The target is the transcription antitermination protein NusB from Burkholderiales.

Target sequence: MGQKVGISARHLAREFVVKGLYSWLISNETQDSADIDAHMREQENFDFADLDLYKNSLYGIIRDASMLREHFAPFISRSYSELSPIEHSIMLLGTYELINSLDVPKRVVLNEAIELAKDFGGTDGFKFINGALDKLAEKIRIHE

Starting minibinder sequence: EDDEDKFISKRDFFKAISLFFDIIYLANSFRSLFEDDDDDDDDEDFDKLRRSIEELAAKFLKFLFRRRRRR

Backbone model:
């Protein structure tokens, strides 16, 4: 087993999505999602990730990024272009799941995003992400 | 080989991305080990350093991406 013993297949899938989105953002959004996907699949431990969650999220987020940004923009204090690429990637993924993964409780979406922020973001980054996604979830997940 | 003097492969670019993620994961894990909850000033200074390192890494990775085969 790789370096992240005890991590679930779904959380590992989310890590690969964040890494792929980071690459996409670093490229000024010019990378083809199929190229990103091909190289993520070559990464160590990829075989332990939930393939469907990874694939649906990566392609869906890149396809719908503008709409996702419009959803979370009211809940951040600055332009999404001023977010670090890690914060931006996590916000995109969290927003995507809140909108499209209705079978996943909003608390799980938020907890997964916070864990990603703790692993890869700055100390205050998870607080920022939690606050923004909590407000968004209240708006789009009314009956939860 | 001569075409690659100034450029890096797509695979090497993604390896650099992966290396960056491993480094920040370890850095965050290291901070967590030494966090004893009684020194808030150290947390702020560490976070400012982390943000600076993250910004420099992003600039470097953008530079590497522009050196990815563009010919």
């Amino acid at each position: 087993m790789g370096q992240k013993v005890g991590i679930s297949a779904r959380h590992l899938a989310r890590e690969f999505v964040v890494k792929g989105l980071y690459s996409w953002l670093i490229s000024n959004e010019t990378q083809d999602s199929a190229d990103i996907d091909a190289h993520m699949r070559e990464q160590e431990n990829f075989d332990f990730a939930d393939l469907d969650l990874y694939k649906n999220s990566l392609y869906g987020i890149i396809r719908d990024a503008s709409m996702l940004r419009e959803h979370f923009a009211p809940f951040i204090s600055r332009s999404y272009s001023e977010l670090s690429p890690i914060e931006h990637s996590i916000m995109l993924l969290g927003t995507y799941e809140l909108i499209n993964s209705l079978d996943v409780p909003k608390r799980v979406v938020l907890n997964e995003a916070i864990e990603l922020a703790k692993d890869f973001g700055g100390t205050d980054g998870f607080k920022f992400i939690n606050g923004a996604l909590d407000k968004l979830a209240e708006k789009i997940r009314i009956h939860e | 080989e001569d075409d690659e003097d100034k450029f890096i492969s797509k695979r090497d670019f993604f390896k650099a991305i992966s290396l960056f993620f491993d480094i920040i994961y370890l850095a965050n894990s290291f901070r967590s080990l030494f966090e004893d909850d009684d020194d808030d000033d150290d947390d702020e200074d560490f976070d400012k350093l982390r943000r600076s390192i993250e910004e420099l890494a992003a600039k470097f990775l953008k530079f590497l991406f522009r050196r990815r085969r563009r010919r």

All structures and binding effects here are predictions, not measurements, and may be mistaken.

## Trial 1: N28I and D47Q

The binder's N28 hydrogen-bonds to the target backbone at K118, D119 and G121, while its D47 rests against target T123, near the like-charged D124. With both swaps, predicted affinity falls sharply. No reliable complex emerges, so the starting design stays. A plausible cause is that the isoleucine side chain cannot form asparagine's hydrogen bonds, though D47Q may contribute.

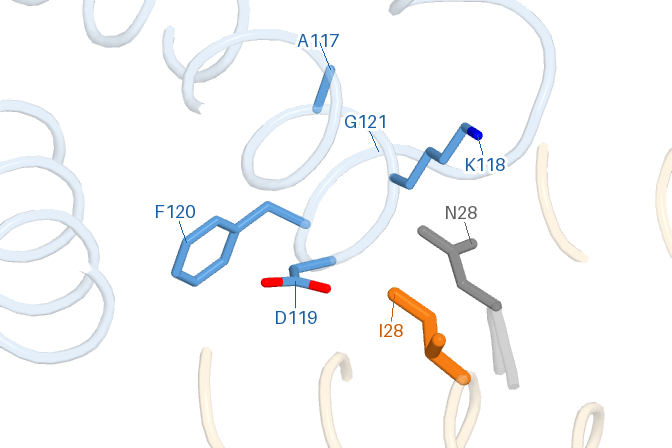
N28I beside target K118, D119 and G121, with the old side chain gray, the new one orange and target residues blue. Each close-up shows one of several predicted models, with close polar atoms joined by dashes; a bond that most other predictions lack is treated as absent in the text.

## Trial 2: S18T, L61N and F65Y

Binder S18 hydrogen-bonds to target K19 and Q43, L61 touches target Y22, and F65 lies against target S27 and Q31. The swaps are predicted to weaken binding and are dropped. T18 now bonds to target H39, N61 moves to target I26 and S27, and Y65 finds no lasting partner. The new contacts apparently fail to repay the lost ones.

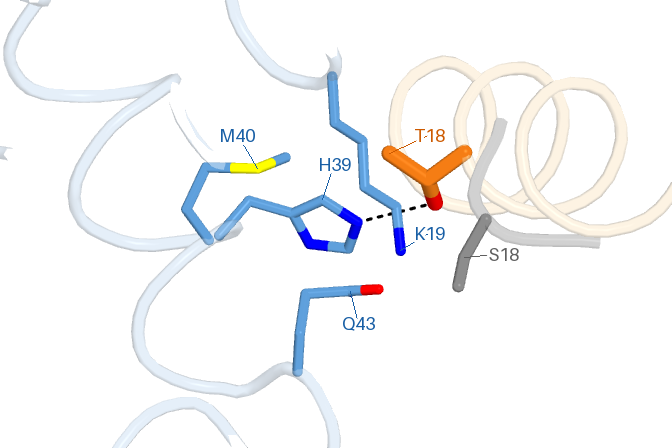
S18T among target K19, H39, M40 and Q43.

## Trial 3: K10V, R51K and L61W

Binder K10 forms a salt bridge with target D35 and touches H39, R51 grazes target D124, and L61 meets target Y22. Predicted affinity falls steeply, leaving the starting design in place. V10 and K51 hold no steady contacts, and W61 reaches target S27, T30 and Q31 instead. Losing the salt bridge and accommodating a bulky ring may both be costly.

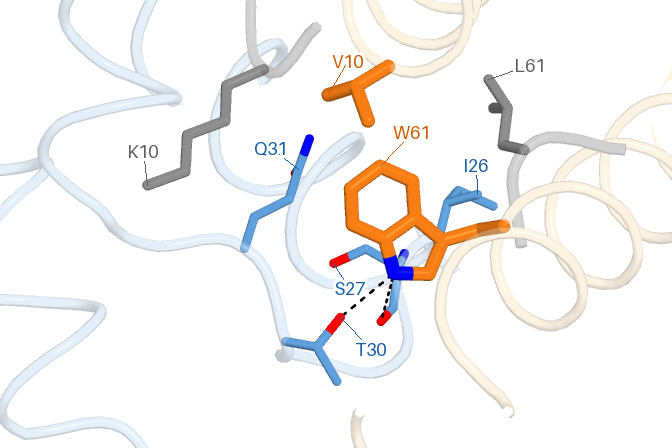
L61W and K10V, with the old binder laid onto the new pose and target I26, S27, T30 and Q31 drawn.

## Trial 4: N28V and R31T

Binder N28 bonds to the target backbone at K118, D119 and G121, and R31, one helical turn along, bonds to target T123. This pair is predicted to weaken binding greatly and is discarded. The binder cannot be placed with confidence. As in trial 1, a branched, nonpolar side chain replaces N28, which suggests that its hydrogen bonds matter, although neither trial isolates them.

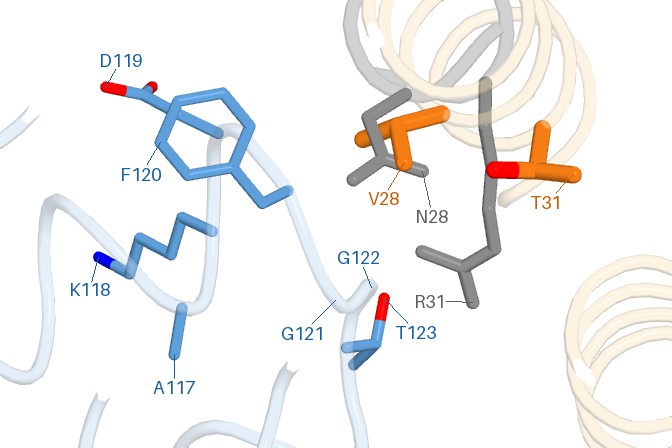
N28V and R31T beside the target stretch from A117 to T123.

## Trial 5: F13W, R31E and L61I

Binder F13 touches target I26, R31 bonds to target T123, and L61 leans on target Y22. Predicted affinity falls, and the starting design remains. W13 adds contacts with target S23 and S27, and E31 keeps the T123 bond, but I61 disengages. That lost packing may contribute, as may the loss of binder S18's bond to target K19.

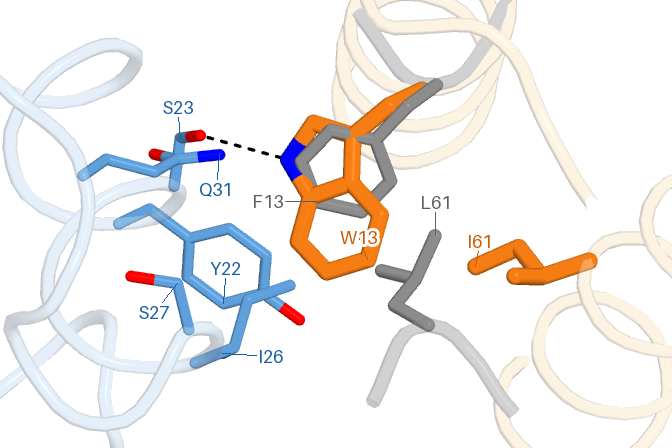
F13W and L61I near target Y22, S23, I26 and S27.

## Trial 6: Y25R, D47A and R51D

Binder Y25 lies against target K4, D119 and F120. D47 touches target T123 near the acidic D124, which binder R51 just brushes. Together the swaps are predicted to strengthen binding, and this becomes the best design so far.

R25 forms salt bridges with target E15 and D119 while still touching F120. Arginine seems suited to this patch, offering a positive tip to the acids and a hydrocarbon stem to the ring. A47 and D51 only skim the target, but removing D47's charge may ease repulsion. No single swap can take the credit.

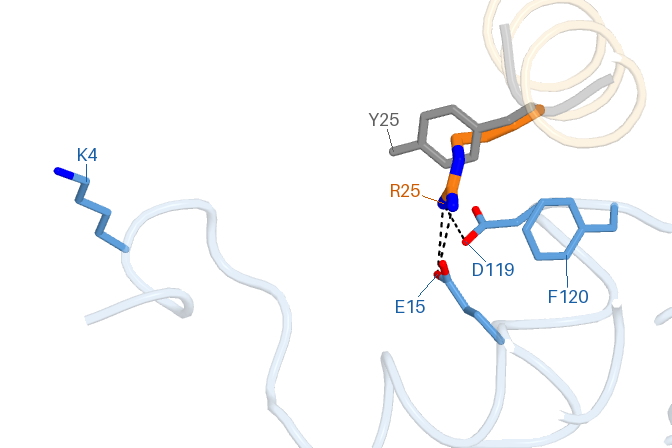
Y25R among target K4, E15, D119 and F120.

## Trial 7: R11E, F13N and D51N

In the best design so far, R11 forms a salt bridge with target E42, F13 grazes target S23, I26 and Q31, and D51 skims target G122 and T123. A large fall in predicted affinity rules the swaps out. N13 and N51 have no stable partners, and E11 puts a negative charge beside target E42. Turning attraction into repulsion is probably part of the cost.

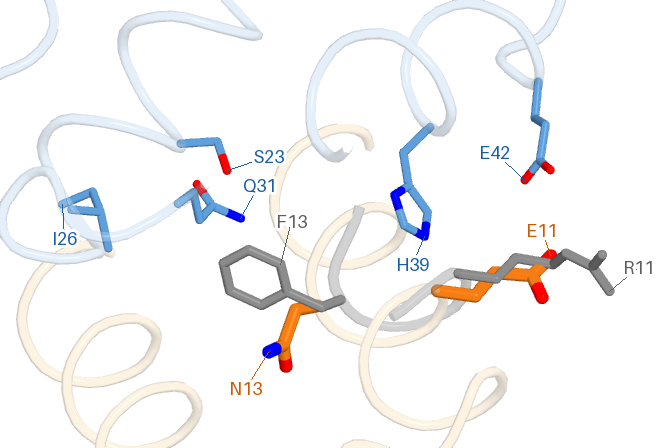
R11E and F13N with target S23, I26, H39 and E42.

## Trial 8: R31Q and K62Q

Binder R31 rests on target T123, and K62 on target I26. Predicted affinity is essentially unchanged, and the swaps are not kept. The glutamine at 31 hydrogen-bonds to T123, and the one at 62 still touches I26. Neither positive charge appears essential here, perhaps because glutamine is long enough to reach the same partners.

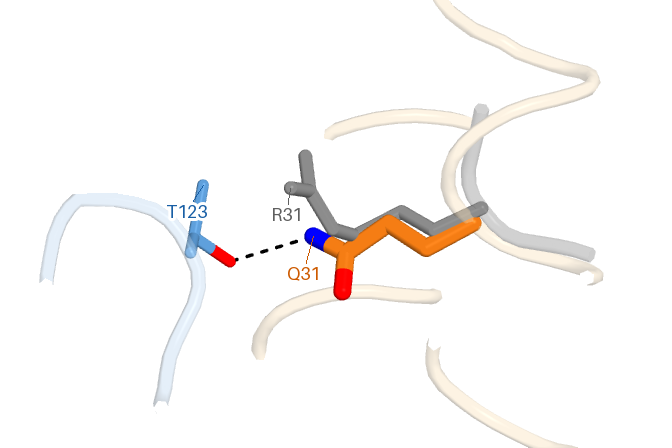
R31Q beside target T123.

## Trial 9: I17L and R31K

Binder I17 sits against target Y22 and S23, and R31 against target T123. The pair is predicted to weaken binding and is set aside. L17 touches target K19 and Y22, K31 stays on T123, and binder E54 loses its hydrogen bond to target S84. Leucine branches differently from isoleucine and might shift how the binder sits, but the lysine could also matter.

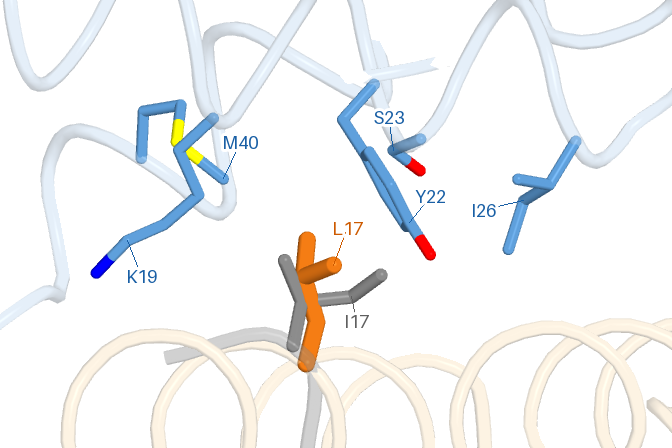
I17L near target K19, Y22 and S23.

## Trial 10: F13V and F14T

Binder F13 only brushes target S23, I26 and Q31, whereas F14 nestles among target S23, I36, H39 and M40. Predicted affinity falls, so both phenylalanines stay. V13 makes no lasting contact, and T14 retains only H39. Threonine is probably too small to cover the largely nonpolar patch that the ring occupies.

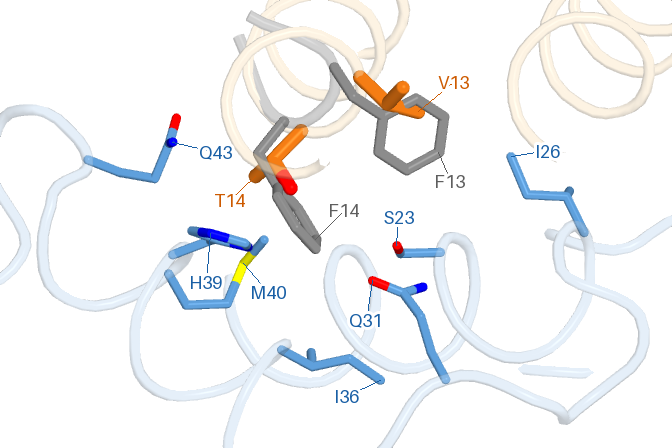
F14T and F13V with target S23, I26, I36, H39 and M40.

## Trial 11: F20S and I24V

Binder F20 touches target Y22 and I86, and I24 meets target F120. These swaps are predicted to weaken binding, and neither is carried forward. V24 still reaches F120, but S20 loses both partners. Missing hydrophobic contact at position 20 is the likelier explanation, though the shorter valine may add to it.

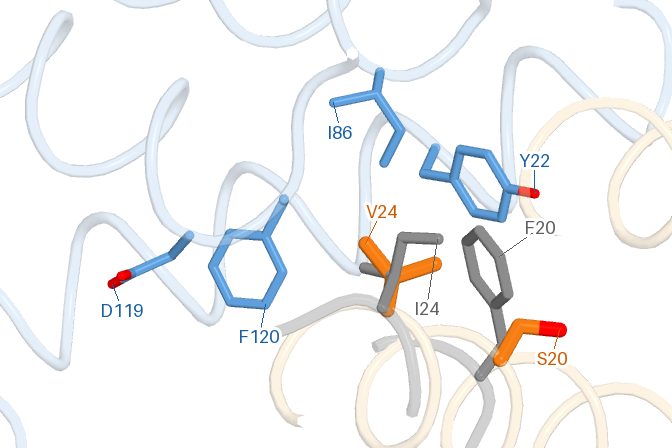
I24V and F20S with target Y22, I86 and F120.

## Trial 12: I17L, R31K and A47S

Binder I17 contacts target Y22 and S23, while R31 rests on target T123 and A47 grazes it. Predicted affinity falls, and the best design so far stands. L17 adds target K19, K31 keeps its contact, and S47 gains a hydrogen bond to T123. As in trial 9, binder E54 loses its bond to target S84, and the serine apparently cannot offset the two shared swaps.

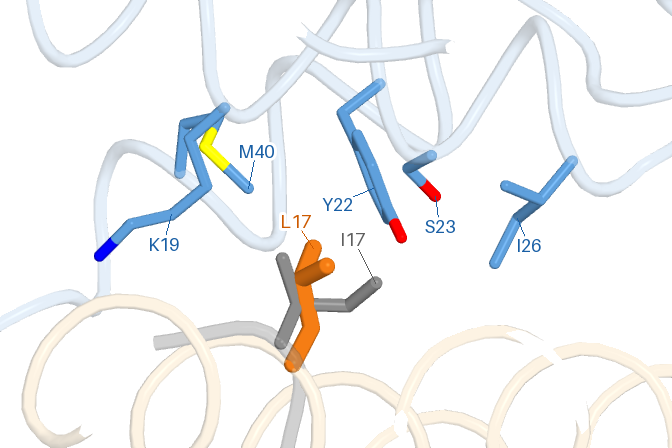
I17L with target K19, Y22, S23 and I26.

## Trial 13: S18A, F21Q and N28D

Binder S18 bonds to target K19 and Q43, F21 fits among target V18, K19, Y22 and F120, and N28 bonds to the target backbone. The combination is predicted to weaken binding severely and is rejected. There is no dependable pose to inspect. Chemistry suggests several costs: alanine lacks a hydroxyl, glutamine lacks the nonpolar ring, and aspartate cannot donate hydrogen bonds to backbone carbonyls.

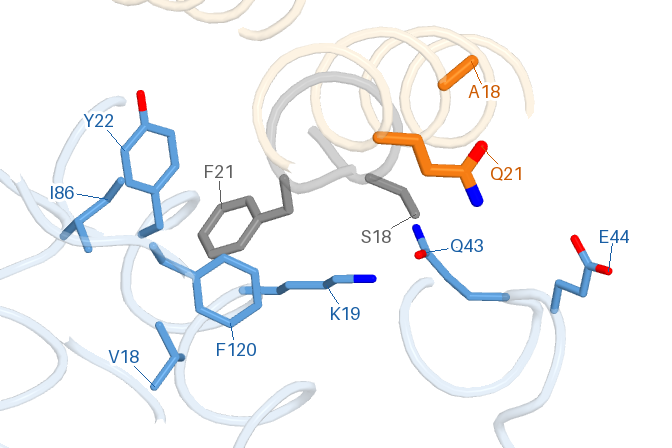
F21Q and S18A, with the variant laid onto the earlier design's pose, near target V18, K19, Y22, Q43 and F120.

## Trial 14: S18M and F65W

Binder S18 hydrogen-bonds to target K19 and Q43, and F65 lies on target S27 and Q31. Predicted affinity rises, and both swaps join the best design so far.

M18 trades the hydrogen bonds for packing against target K19, M40 and Q43. W65 keeps the old ring's partners and adds hydrogen bonds to target T30 and the S27 backbone. Flexible methionine may fill its space better, while tryptophan combines a broad face with a hydrogen-bond donor. Either or both could explain the gain.

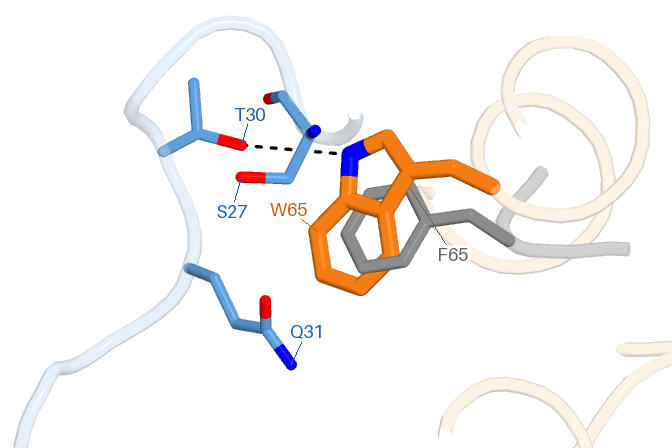
F65W beside target S27, T30 and Q31.

## Trial 15: N28Y, D43A and A58V

Binder N28 bonds to the target backbone at K118, D119 and G121, D43 has no steady partner, and A58 grazes target Y22 and I26. The swaps are predicted to weaken binding and are dropped. Y28 merely touches target K118, A43 remains unengaged, and V58 meets target I26 and P85. Binder R31 and R50 also lose contacts along target G121 to T123, so a looser hold on that loop probably outweighs the added packing.

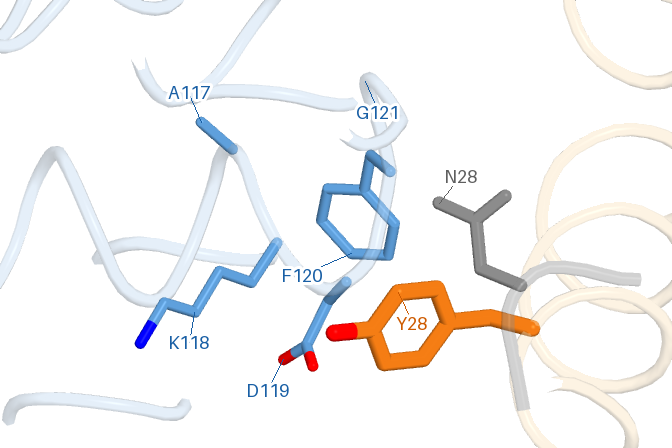
N28Y beside target K118, D119 and G121.

## Trial 16: F14Y, E54V and K62E

Binder F14 lies against target H39 and M40, E54 bonds to target S84 and touches I86, and K62 rests on target I26. Predicted affinity falls a long way, and none of the swaps is kept. Y14 leaves M40 and bonds to target Q31, V54 disengages, and E62 hardly reaches I26. The S84 bond also disappears in trials 9 and 12, hinting that it matters, but all three swaps may contribute.

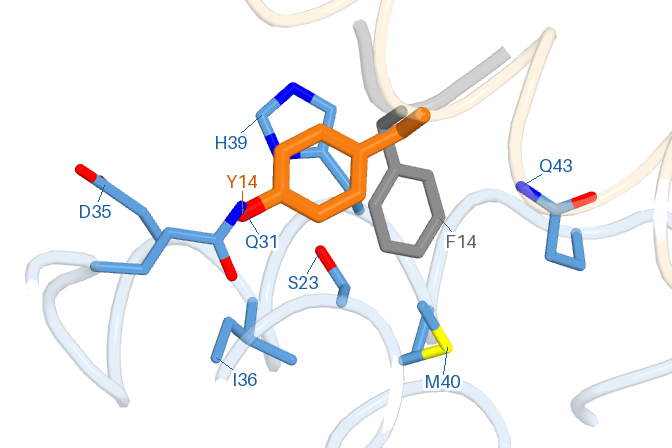
F14Y among target Q31, I36, H39 and M40.

## What the predictions favor

The best design overall comes from trial 14. It carries S18M, Y25R, D47A, R51D and F65W, and its predicted affinity is far above that of the starting design.

Final sequence: EDDEDKFISKRDFFKAIMLFFDIIRLANSFRSLFEDDDDDDDDEDFAKLRDSIEELAAKFLKFLWRRRRRR

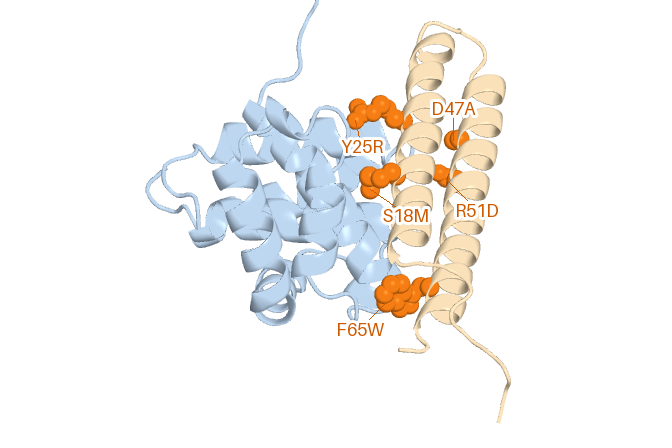
The final complex, with the target pale blue, the binder pale orange and side chains that differ from the start as orange spheres.

On the binder's first helix, the predictions favor a nonpolar face: phenylalanines at 14, 20 and 21, isoleucines at 17 and 24, and methionine at 18, covering target Y22, M40, I86 and F120. Around it they favor positive charges at 10, 11 and 25, facing target D35, E42 and the E15/D119 pair, and asparagine at 28 to bond with the target backbone. On the second helix they favor glutamate at 54 for target S84, leucine at 61 for target Y22, and tryptophan at 65 for target S27, T30 and Q31. Binder positions 31 and 62 tolerate glutamine.

The predictions argue against replacing N28, shrinking the central aromatic side chains, or placing an acid beside target E42. Because every trial combines swaps, each preference for a single position remains an inference.